The target is the RhuM protein from Bacteroidales, in a sequence that may be only one domain of it: MKRGIIIIENKTVSVTGNEVWMTATEIAGLFHAGVPAVNAAIKAVRKSDVLNDYEVCRYMRLENGLHADVYALEIIIPIAFRLNTYCTHVFRRWWKTEKYGRKL

The binder is a nanobody, a single antibody domain of 121 residues, and its starting sequence is: QVQLVESGGGLVQAGGSLRLSCTASGYGSGFDMMAWYRQAPGKERELVAAIILDRIILYADSVKGRFTISRDNTKNTVSLQMDSLKPEDTAVYYCNARRDDDDSYETYEFWGQGTQVTVSS

Here is the predicted structure of the unmutated complex.
């Protein structure tokens, strides 16, 4: 089963696969932010102990055969609020719509 | 013209408690995030606690289990209950609020002037 990847294209957010698990590099690509800024944001969010670390961070073998740390949506959302780029704004708008308006 | 006004700071003995409050005035009631930051002398400003979309709550590791953030959207107020205070918590505490403008794709961020918290040993 393929891990879920979030993609932003032309103000549209979509998710591939099933459950979202993204590397720091993939999150940096998603938000058009530097990998150092994403790593700093990940560190800050993980130090926030509201989330169970076992549920939101994993060390996983990727489809290319390499291993990497991957992060769940529960970490990616706060990262989008800590970074200020065009793509983080698009993501935050999408998240609000998915949670508040799409069924009503 | 949103203004954030903090209150509740002061001097307290180690082991004591304080409750900070921050009220937003003006017409900016739709904040996506409200947060508390702090800055100790000679250190960078750091996040202490945040509420995102009234659901996601973050705490700095150093305050976990001792501090509690809460938000009252009907009064546009965020509070920080600080228990079991330590000298290391001494800092200026700043209220922060953020709101996106989805038409302009701008993010508006507002800061309070800060309130001093001093914890004596």
């Amino acid at each position: 089963m393929k891990r879920g990847i979030i993609i932003i294209e032309n103000k549209t957010v979509s998710v591939t696969g099933n459950e979202v698990w993204m590397t720091a590099t993939e999150i940096a690509g998603l938000f058009h932010a530097g990998v150092p800024a994403v790593n700093a944001a990940i560190k800050a969010v993980r130090k926030s102990d509201v989330l169970n670390d076992y549920e939101v961070c994993r060390y996983m073998r990727l489809e290319n055969g390499l291993h990497a740390d991957v992060y769940a949506l529960e970490i990616i959302i706060p990262i989008a609020f800590r970074l200020n780029t065009y793509c983080t704004h698009v993501f935050r708008r999408w998240w609000k719509t998915e949670k508040y308006g799409r069924k009503l | 013209q949103v203004q954030l006004v903090e209150s509740g700071g002061g001097l307290v003995q180690a082991g004591g408690s304080l409750r900070l409050s921050c009220t937003a005035s003006g017409y900016g009631s739709g904040f996506d995030m409200m947060a508390w930051y702090r800055q100790a002398p000679g250190k960078e400003r750091e996040l202490v606690a945040a509420i995102i979309l009234d659901r996601i709550i973050l705490y700095a590791d150093s305050v976990k289990g001792r501090f509690t953030i809460s938000r009252d959207n009907t009064k546009n107020t965020v509070s920080l209950q600080m228990d079991s205070l330590k000298p290391e918590d001494t800092a200026v505490y700043y209220c922060n609020a953020r709101r996106d403008d989805d038409d302009s794709y701008e993010t508006y961020e507002f800061w309070g002037q800060g309130t001093q918290v001093t914890v004596s040993s």

Residues are numbered sequentially along each chain as shown, not by an antibody numbering scheme. The structures and the outcomes described here all come from computation; nothing has been measured in the laboratory.

The site combines greasy, aromatic and charged surface. Its helices contribute Ser48, Glu74, Ile77, Pro78, Phe81, Tyr86, His89, Arg92, Arg93, Trp95 and Lys96. Its loops add Asp49, Val50, Leu51, Asn84, Thr85, Glu98, Lys99, Tyr100, Lys103 and Leu104. Two features matter for a binder: exposed hydrophobic and aromatic side chains, and a cluster of positive charge around Arg92, Arg93 and Lys96.

A nanobody reaches its target mostly through three loops, CDR1, CDR2 and CDR3. For the starting design, the prediction does not settle on a trustworthy placement against the target, so its contacts cannot be described. It is the first "best design so far", and each mutant is compared with whichever design holds that place.

**Mutant 1: D32Q and L58H**

This mutant carries D32Q in CDR1 and L58H in CDR2, and it underperforms the best design so far in silico. The first mutation replaces a negative side chain with a neutral polar one; the second replaces a greasy side chain with a polar ring. Neither the parent nor the mutant has a reliable modelled placement, so no contact can be blamed. Because the two mutations arrive together, their effects cannot be separated either. The starting design is kept.

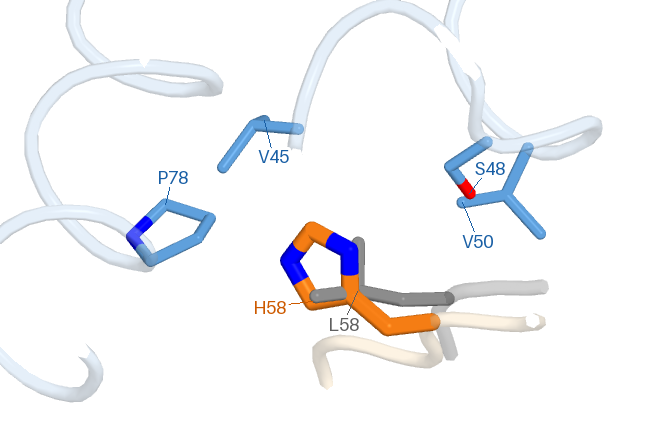
Close-up of L58H, with the old side chain in gray, the new one in orange and the target's Val45, Ser48, Val50 and Pro78 in blue. Here and below, any dashes link polar atoms that lie close in one sampled model; the text counts only contacts that most of the models share.

**Mutant 2: D32W**

D32W puts a large aromatic side chain at the same CDR1 position, this time alone, and the predicted result is again worse than the best design so far. The placement remains unsettled before and after, so the contacts offer no explanation. One possible reason is the loss of a negative charge that could suit the target's basic cluster. The starting design stays in place.

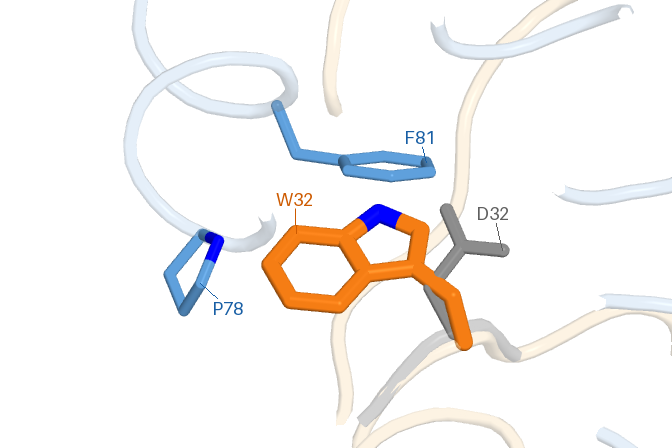
Close-up of D32W, with the old binder laid onto the new pose and the target's Pro78 and Phe81 drawn.

**Mutant 3: D100Y and E106D**

Two CDR3 mutations come together here, D100Y and E106D, and the mutant ranks below the best design so far. At position 100 a small acid becomes a bulky aromatic residue. At position 106 the acid is kept but its side chain is shortened. The model gives no dependable contacts for either version, so the result cannot be traced to one mutation or to a particular lost interaction. The starting design is still the one to beat.

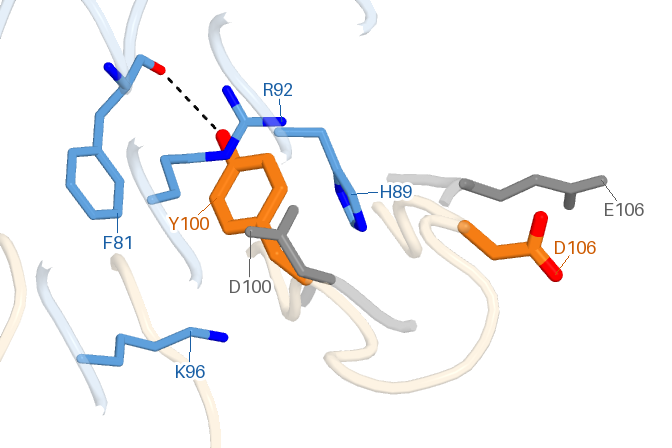
Close-up of D100Y and E106D, with the target's Phe81, His89, Arg92 and Lys96 drawn.

**Mutant 4: G30E and Y105G**

The mutant combines G30E in CDR1 with Y105G in CDR3, and it too underperforms in silico. G30E adds a negative side chain where there was none, while Y105G strips away an entire aromatic side chain. With no reliable placement on either side of the comparison, the contacts are silent about the cause, and the pairing hides which mutation matters. The starting design carries on.

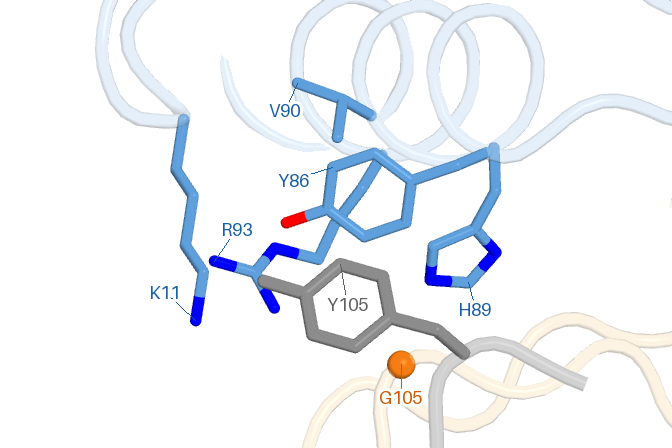
Close-up of Y105G, with the target's Lys11, Tyr86, His89, Val90 and Arg93 drawn.

**Mutant 5: E106V**

E106V swaps a charged CDR3 side chain for a small greasy one, and the modelled interface holds level with the best design so far. The placement is as uncertain as before, so there are no contacts to compare. An even result hints that the negative charge at position 106 contributes little in this context. The starting design is retained.

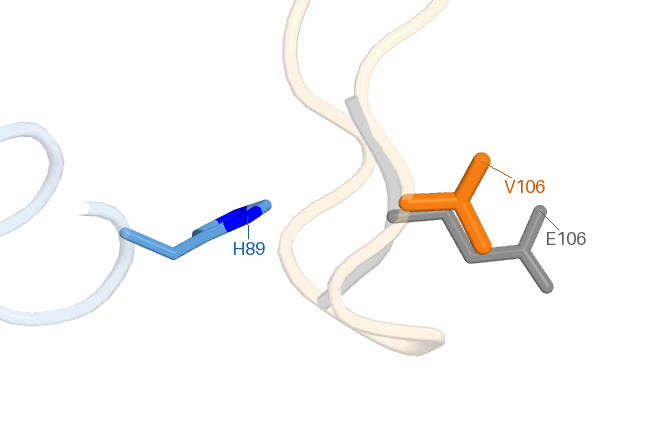
Close-up of E106V, with the target's His89 drawn.

**Mutant 6: L53Y and T107L**

L53Y in CDR2 and T107L in CDR3 are made together, and the modelled interface improves by a large margin. The prediction now settles on a clear placement, which the parent lacked.

In it, Tyr53 lies against the target's Phe81, Trp95 and Lys96, and its side chain hydrogen-bonds to the backbone of Arg92. Leu107 rests on Phe81 and Arg92, while its own backbone hydrogen-bonds to Asn84. A plausible reading is that an aromatic residue with a polar hydroxyl and a new greasy side chain both suit this mixed surface. How much each contributes is unknown, since neither is tested alone. This double mutant becomes the best design so far.

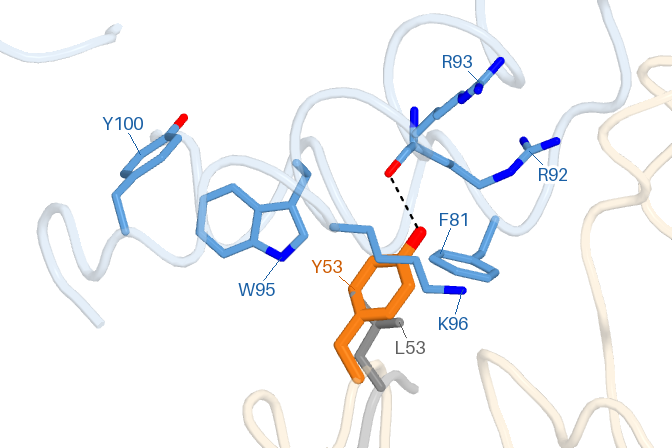
Close-up of L53Y, with the target's Phe81, Arg92, Arg93, Trp95, Lys96 and Tyr100 drawn.

**Mutant 7: Y53W and D100E**

Y53W in CDR2 joins D100E in CDR3, and the mutant falls far below the best design so far. Before the change, Tyr53 covers Phe81, Trp95 and Lys96 and hydrogen-bonds to the backbone of Arg92. Asp100 hydrogen-bonds to His89, touches His89 and Arg92, and forms a salt bridge with Arg92.

Afterward the prediction loses its clear placement, so none of these contacts can be relied on. Both replacements are conservative in kind, one aromatic for another and one acid for another, but both side chains are larger. Poorer fit is therefore a possible cause, though the pair does not show where. The best design so far is unchanged.

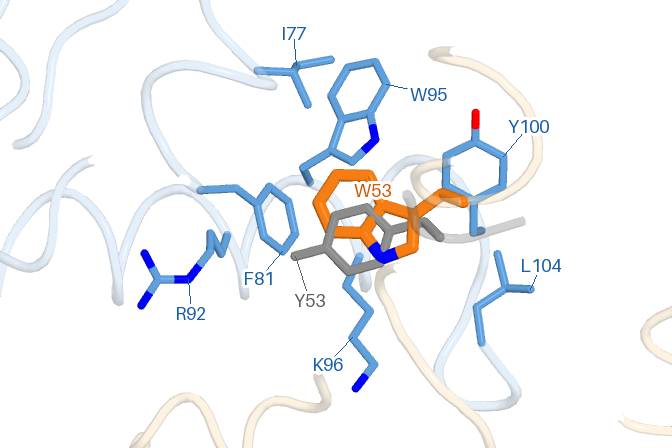
Close-up of Y53W, with the target's Ile77, Phe81, Arg92, Trp95, Lys96, Tyr100 and Leu104 drawn.

**Mutant 8: R55W**

R55W replaces a positive CDR2 side chain with a large aromatic one, and the modelled interface deteriorates. Arg55 had been resting on the target's Trp95. Trp55 keeps that neighbor and adds Ile77 and Lys99, while the binder's Tyr53 gains contact with Tyr100.

On paper this looks like a richer interface, so the contacts do not explain the poorer result. The lesson is general: more contacts do not guarantee a better prediction. Arg55 remains in the best design so far.

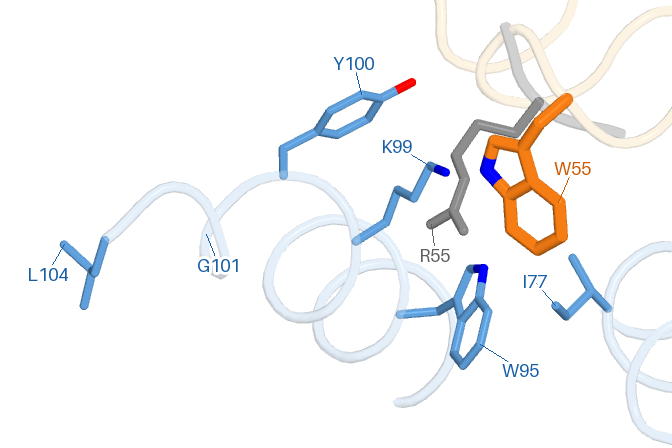
Close-up of R55W, with the target's Ile77, Trp95, Lys99, Tyr100, Gly101 and Leu104 drawn.

**Mutant 9: Y53N and D102K**

This mutant pairs Y53N in CDR2 with D102K in CDR3, and it ranks far worse than the best design so far. Tyr53 had contacted Phe81, Trp95 and Lys96 and hydrogen-bonded to the backbone of Arg92. Asp102 had made only slight contact with His89 and Arg93. With both changed, the model no longer finds a convincing placement.

Asparagine lacks the aromatic ring, and lysine brings positive charge toward a basic region, so either could plausibly do harm. Their shares cannot be divided. The best design so far keeps Tyr53 and Asp102.

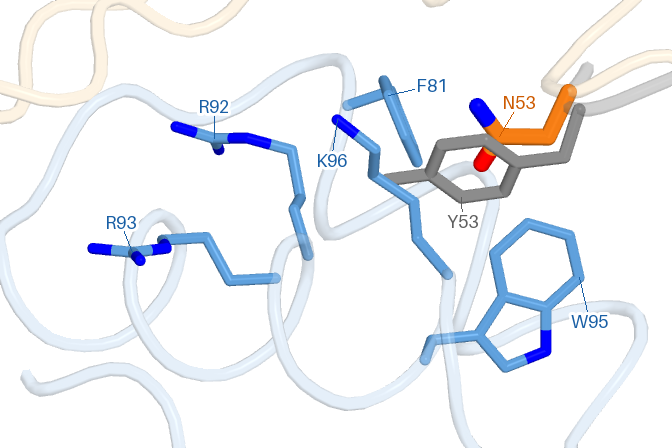
Close-up of Y53N, with the target's Phe81, Arg92, Arg93, Trp95 and Lys96 drawn.

**Mutant 10: Y105N**

Y105N, a single mutation in CDR3, underperforms the best design so far in silico. Tyr105 had lain against both Tyr86 and His89. Asn105 still touches His89 and gains a hydrogen bond to it, but its contact with Tyr86 is gone. The likely reason is the loss of the aromatic ring, which the new hydrogen bond does not make up for. Tyr105 stays.

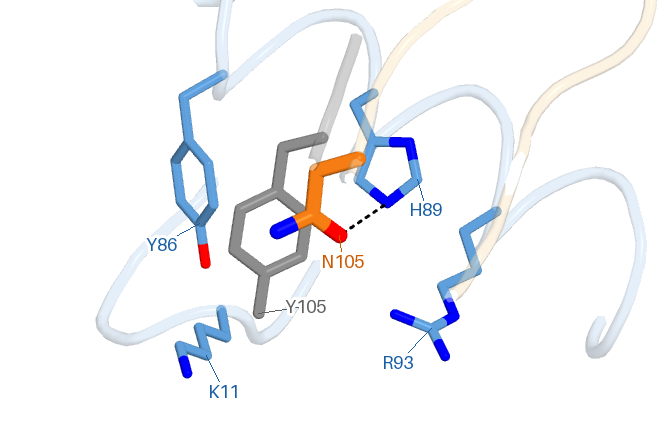
Close-up of Y105N, with the target's Lys11, Tyr86, His89 and Arg93 drawn.

**Mutant 11: I56L**

With I56L, a subtle change in CDR2, the modelled interface improves. Ile56 had contacted Ile77, Trp95 and Leu104; Leu56 contacts Ile77 and Pro78 instead. The two side chains have the same atoms and differ only in where they branch, so both are greasy and equal in size. The list of contacts is no longer than before and does not itself account for the gain. The mutation is carried forward, and the best design so far now has Leu56.

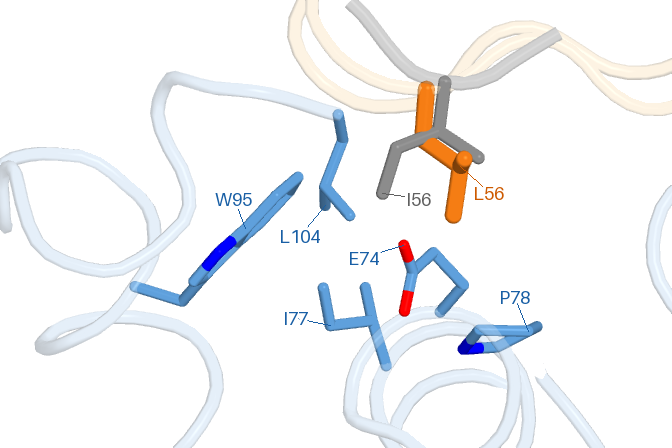
Close-up of I56L, with the target's Glu74, Ile77, Pro78, Trp95 and Leu104 drawn.

**Mutant 12: Y59M and E106R**

Y59M in CDR2 and E106R in CDR3 enter as a pair, and the mutant outperforms the best design so far in silico. Direct contacts at the two positions are slight throughout. Tyr59 had grazed Ser48 and Asp49, and Met59 grazes Asp49 and Val50. Glu106 had grazed Asn84, and Arg106 reaches Asn84 and Arg92 just as lightly.

Larger differences appear elsewhere. Leu47 now rests on Val50, Leu58 on Leu51, and the backbones of Asp61 and the target's Asp49 hydrogen-bond. In exchange, Asp32 loses a salt bridge with Lys96 and Leu56 loses its contact with Pro78. The added greasy contacts may help, but the gain belongs to the pair and cannot be assigned to either mutation. Both are carried forward.

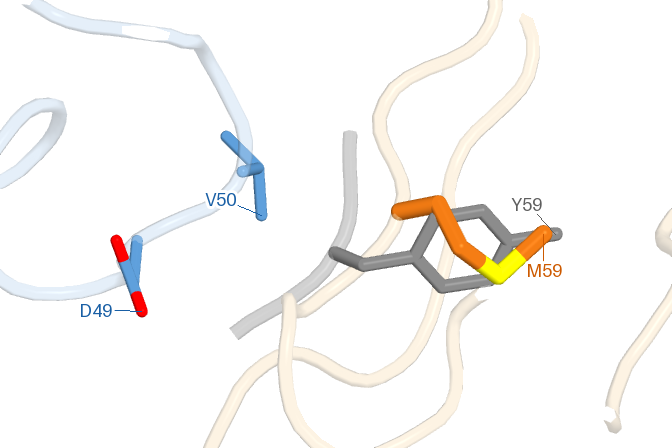
Close-up of Y59M, with the target's Asp49 and Val50 drawn.

**Mutant 13: Y105F**

Y105F removes only the hydroxyl group from the CDR3 tyrosine, and the prediction is practically unchanged. Phe105 rests on Tyr86 and His89, exactly as Tyr105 does. It seems that the aromatic ring matters here and the hydroxyl does not. With no gain to carry forward, the best design so far keeps Tyr105.

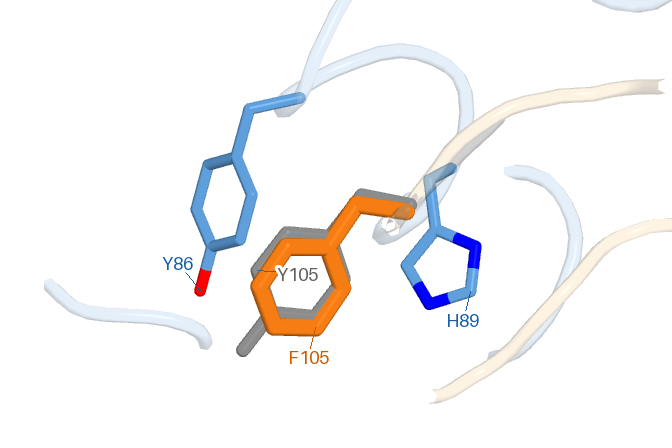
Close-up of Y105F, with the target's Tyr86 and His89 drawn.

**Mutant 14: Y105G and R106E**

Y105G returns, now beside R106E, which restores the original acid at position 106, and the modelled interface deteriorates. Tyr105's contacts with Tyr86 and His89 give way to faint touches by Gly105 on Asn84, Thr85, His89 and Arg92. Glu106 grazes Asn84 only, where Arg106 had also grazed Arg92. Asp32 gains a salt bridge with Lys96, but this does not rescue the mutant.

Losing the whole side chain at 105 is a reasonable suspect, although the second mutation prevents a firm verdict. The best design so far stands.

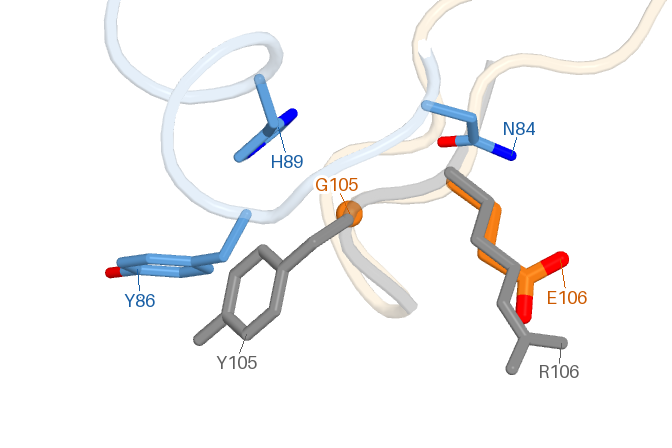
Close-up of Y105G and R106E, with the target's Asn84, Tyr86 and His89 drawn.

**Mutant 15: Y105R**

Y105R places a long, positive side chain at the same CDR3 position, and the result is worse in silico. Arg105 still lies against Tyr86 and His89, so the local contacts look preserved.

Changes elsewhere are mixed. Asp32 gains a salt bridge with Lys96 and Leu56 regains Pro78. However, Leu47 and Leu58 both lose Val50, the backbone hydrogen bond between Asp61 and Asp49 disappears, and the binder's Arg98 sits near the target's Arg82, like charge beside like. A non-aromatic, positively charged residue probably suits this spot less well than tyrosine. Tyr105 is kept.

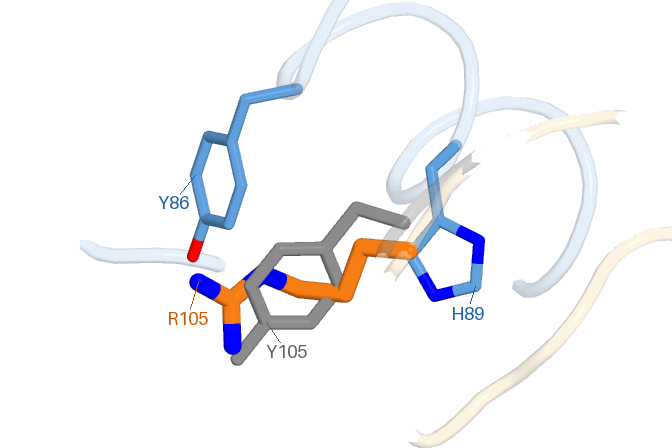
Close-up of Y105R, with the target's Tyr86 and His89 drawn.

**Mutant 16: D102G**

D102G deletes an acidic side chain from CDR3, and the mutant ranks below the best design so far. In that design, Asp102 forms a salt bridge with Arg93. Gly102 has no side chain to replace it and only grazes His89. Losing this pairing of opposite charges is the likeliest reason for the decline. Asp102 remains.

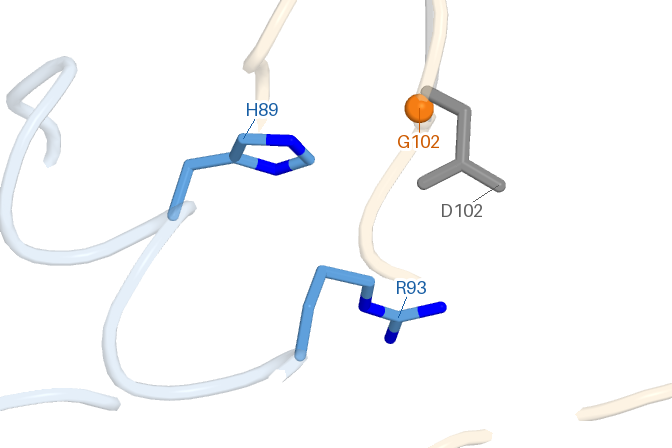
Close-up of D102G, with the target's His89 and Arg93 drawn.

**Mutant 17: G30N and Y105F**

G30N in CDR1 is combined with Y105F in CDR3, and the mutant is level with the best design so far. Neither Gly30 nor Asn30 keeps a lasting contact with the target. Phe105 repeats the contacts of Tyr105 with Tyr86 and His89. An even result fits a position 30 that lies away from the modelled interface and a position 105 that needs a ring more than a hydroxyl. Neither mutation is adopted.

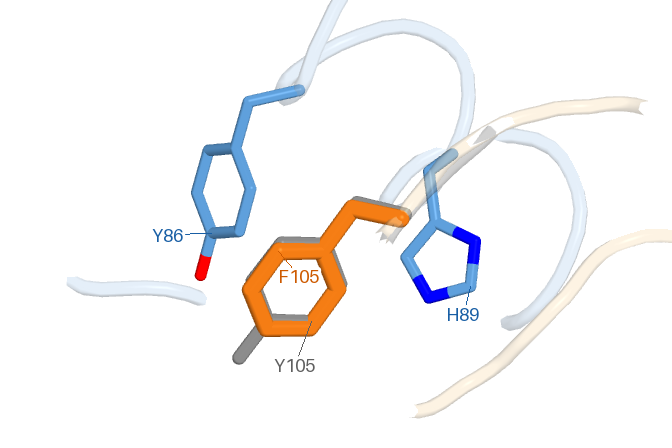
Close-up of Y105F, with the target's Tyr86 and His89 drawn.

**Mutant 18: Y53K**

Y53K tests position 53 of CDR2 by itself, and the modelled interface deteriorates severely. Tyr53 had covered Phe81, Arg92, Trp95 and Lys96 and hydrogen-bonded to the backbone of Arg92. Lys53 keeps only Trp95 and Lys96.

The surroundings shift too. Asp32 exchanges its salt bridge with Arg93 for one with Lys96, which it also touches, and Ile52 gains Trp95, but Asp100 loses a hydrogen bond from its backbone to Arg93. The simplest inference is that lysine gives up the aromatic ring and adds positive charge where the target is already basic. Tyr53 stays in the best design so far.

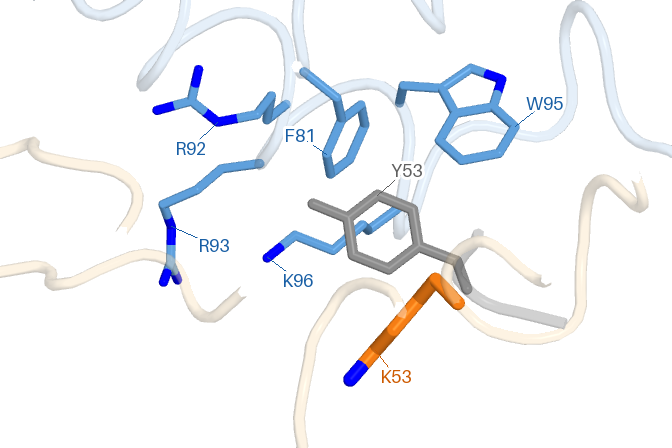
Close-up of Y53K, with the target's Phe81, Arg92, Arg93, Trp95 and Lys96 drawn.

**Mutant 19: Y105P**

Y105P exchanges the CDR3 tyrosine for a compact, rigid residue, and the mutant underperforms in silico. Pro105 still touches Tyr86 and His89, yet the neighborhood changes. Asp32 trades its salt bridge with Arg93 for one with Lys96, and Asp100 loses both its contact with Arg92 and its backbone hydrogen bond to Arg93. Proline's lack of an aromatic ring may be part of the cause. The best design so far is not replaced.

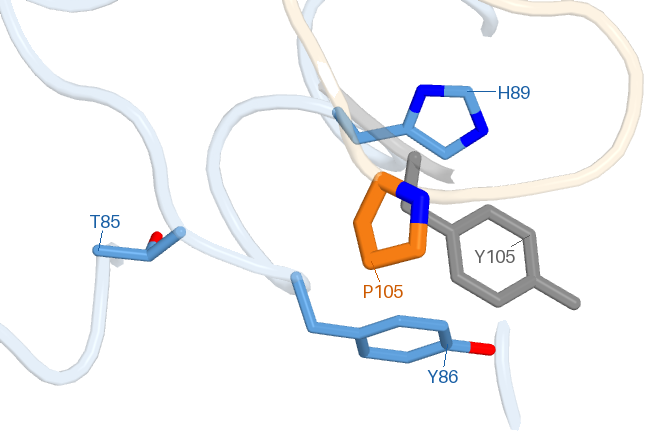
Close-up of Y105P, with the target's Thr85, Tyr86 and His89 drawn.

**The overall best design**

The overall best is the design reached with Y59M and E106R. It differs from the start by L53Y, I56L, Y59M, E106R and T107L, and it ranks far better in silico, with a confident modelled interface. Its sequence is: QVQLVESGGGLVQAGGSLRLSCTASGYGSGFDMMAWYRQAPGKERELVAAIIYDRLILMADSVKGRFTISRDNTKNTVSLQMDSLKPEDTAVYYCNARRDDDDSYRLYEFWGQGTQVTVSS

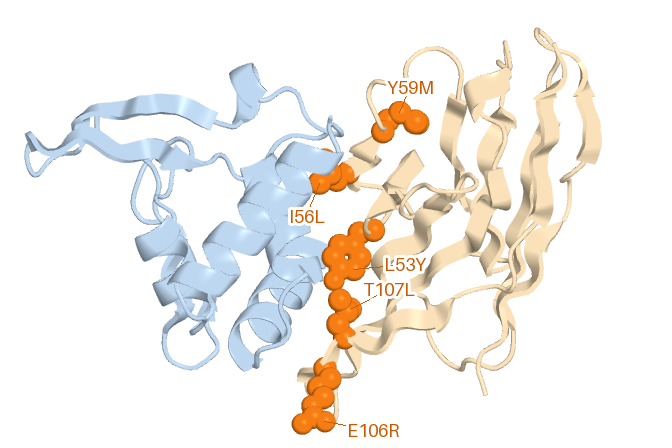
The whole final complex, with the target in pale blue, the binder in pale orange and the side chains that differ from the start as orange spheres.

**What this target wants from a binder**

The predictions favor a binder that lays aromatic and greasy side chains on the hydrophobic surface and points acids at the basic cluster.

Position 53 carries much of the modelled interface and favors tyrosine, which touches Phe81, Arg92, Trp95 and Lys96 and bonds to the backbone of Arg92. Lysine alone is far worse there; tryptophan and asparagine also fail badly, though each came with a second mutation. Position 105 favors a flat aromatic ring against Tyr86 and His89. Phenylalanine matches tyrosine, while asparagine, arginine and proline are each worse alone.

Acids suit positions 32, 100 and 102, where they pair with Arg93, Arg92 and Arg93 respectively. The support is firmest at 102, where glycine alone is worse, and at 32, where tryptophan alone is worse. At 100, both replacements came in pairs, so the evidence is weaker.

Greasy side chains suit positions 56, 58 and 107. Leucine beats isoleucine at 56. Leu58 rests on Val50, Leu51 and Pro78, and Leu107 on Phe81 and Arg92, but neither position was tested alone. Arginine is preferred to tryptophan at 55, where its side chain hydrogen-bonds to the backbones of Trp95 and Glu98 in the final model. The separate roles of Met59 and Arg106 remain open.

What the predictions advise against is losing the ring at 53 or 105, placing positive charge at either of them, or removing the acid at 102. They also caution against judging a mutation by its number of contacts: R55W gains neighbors and still ranks worse.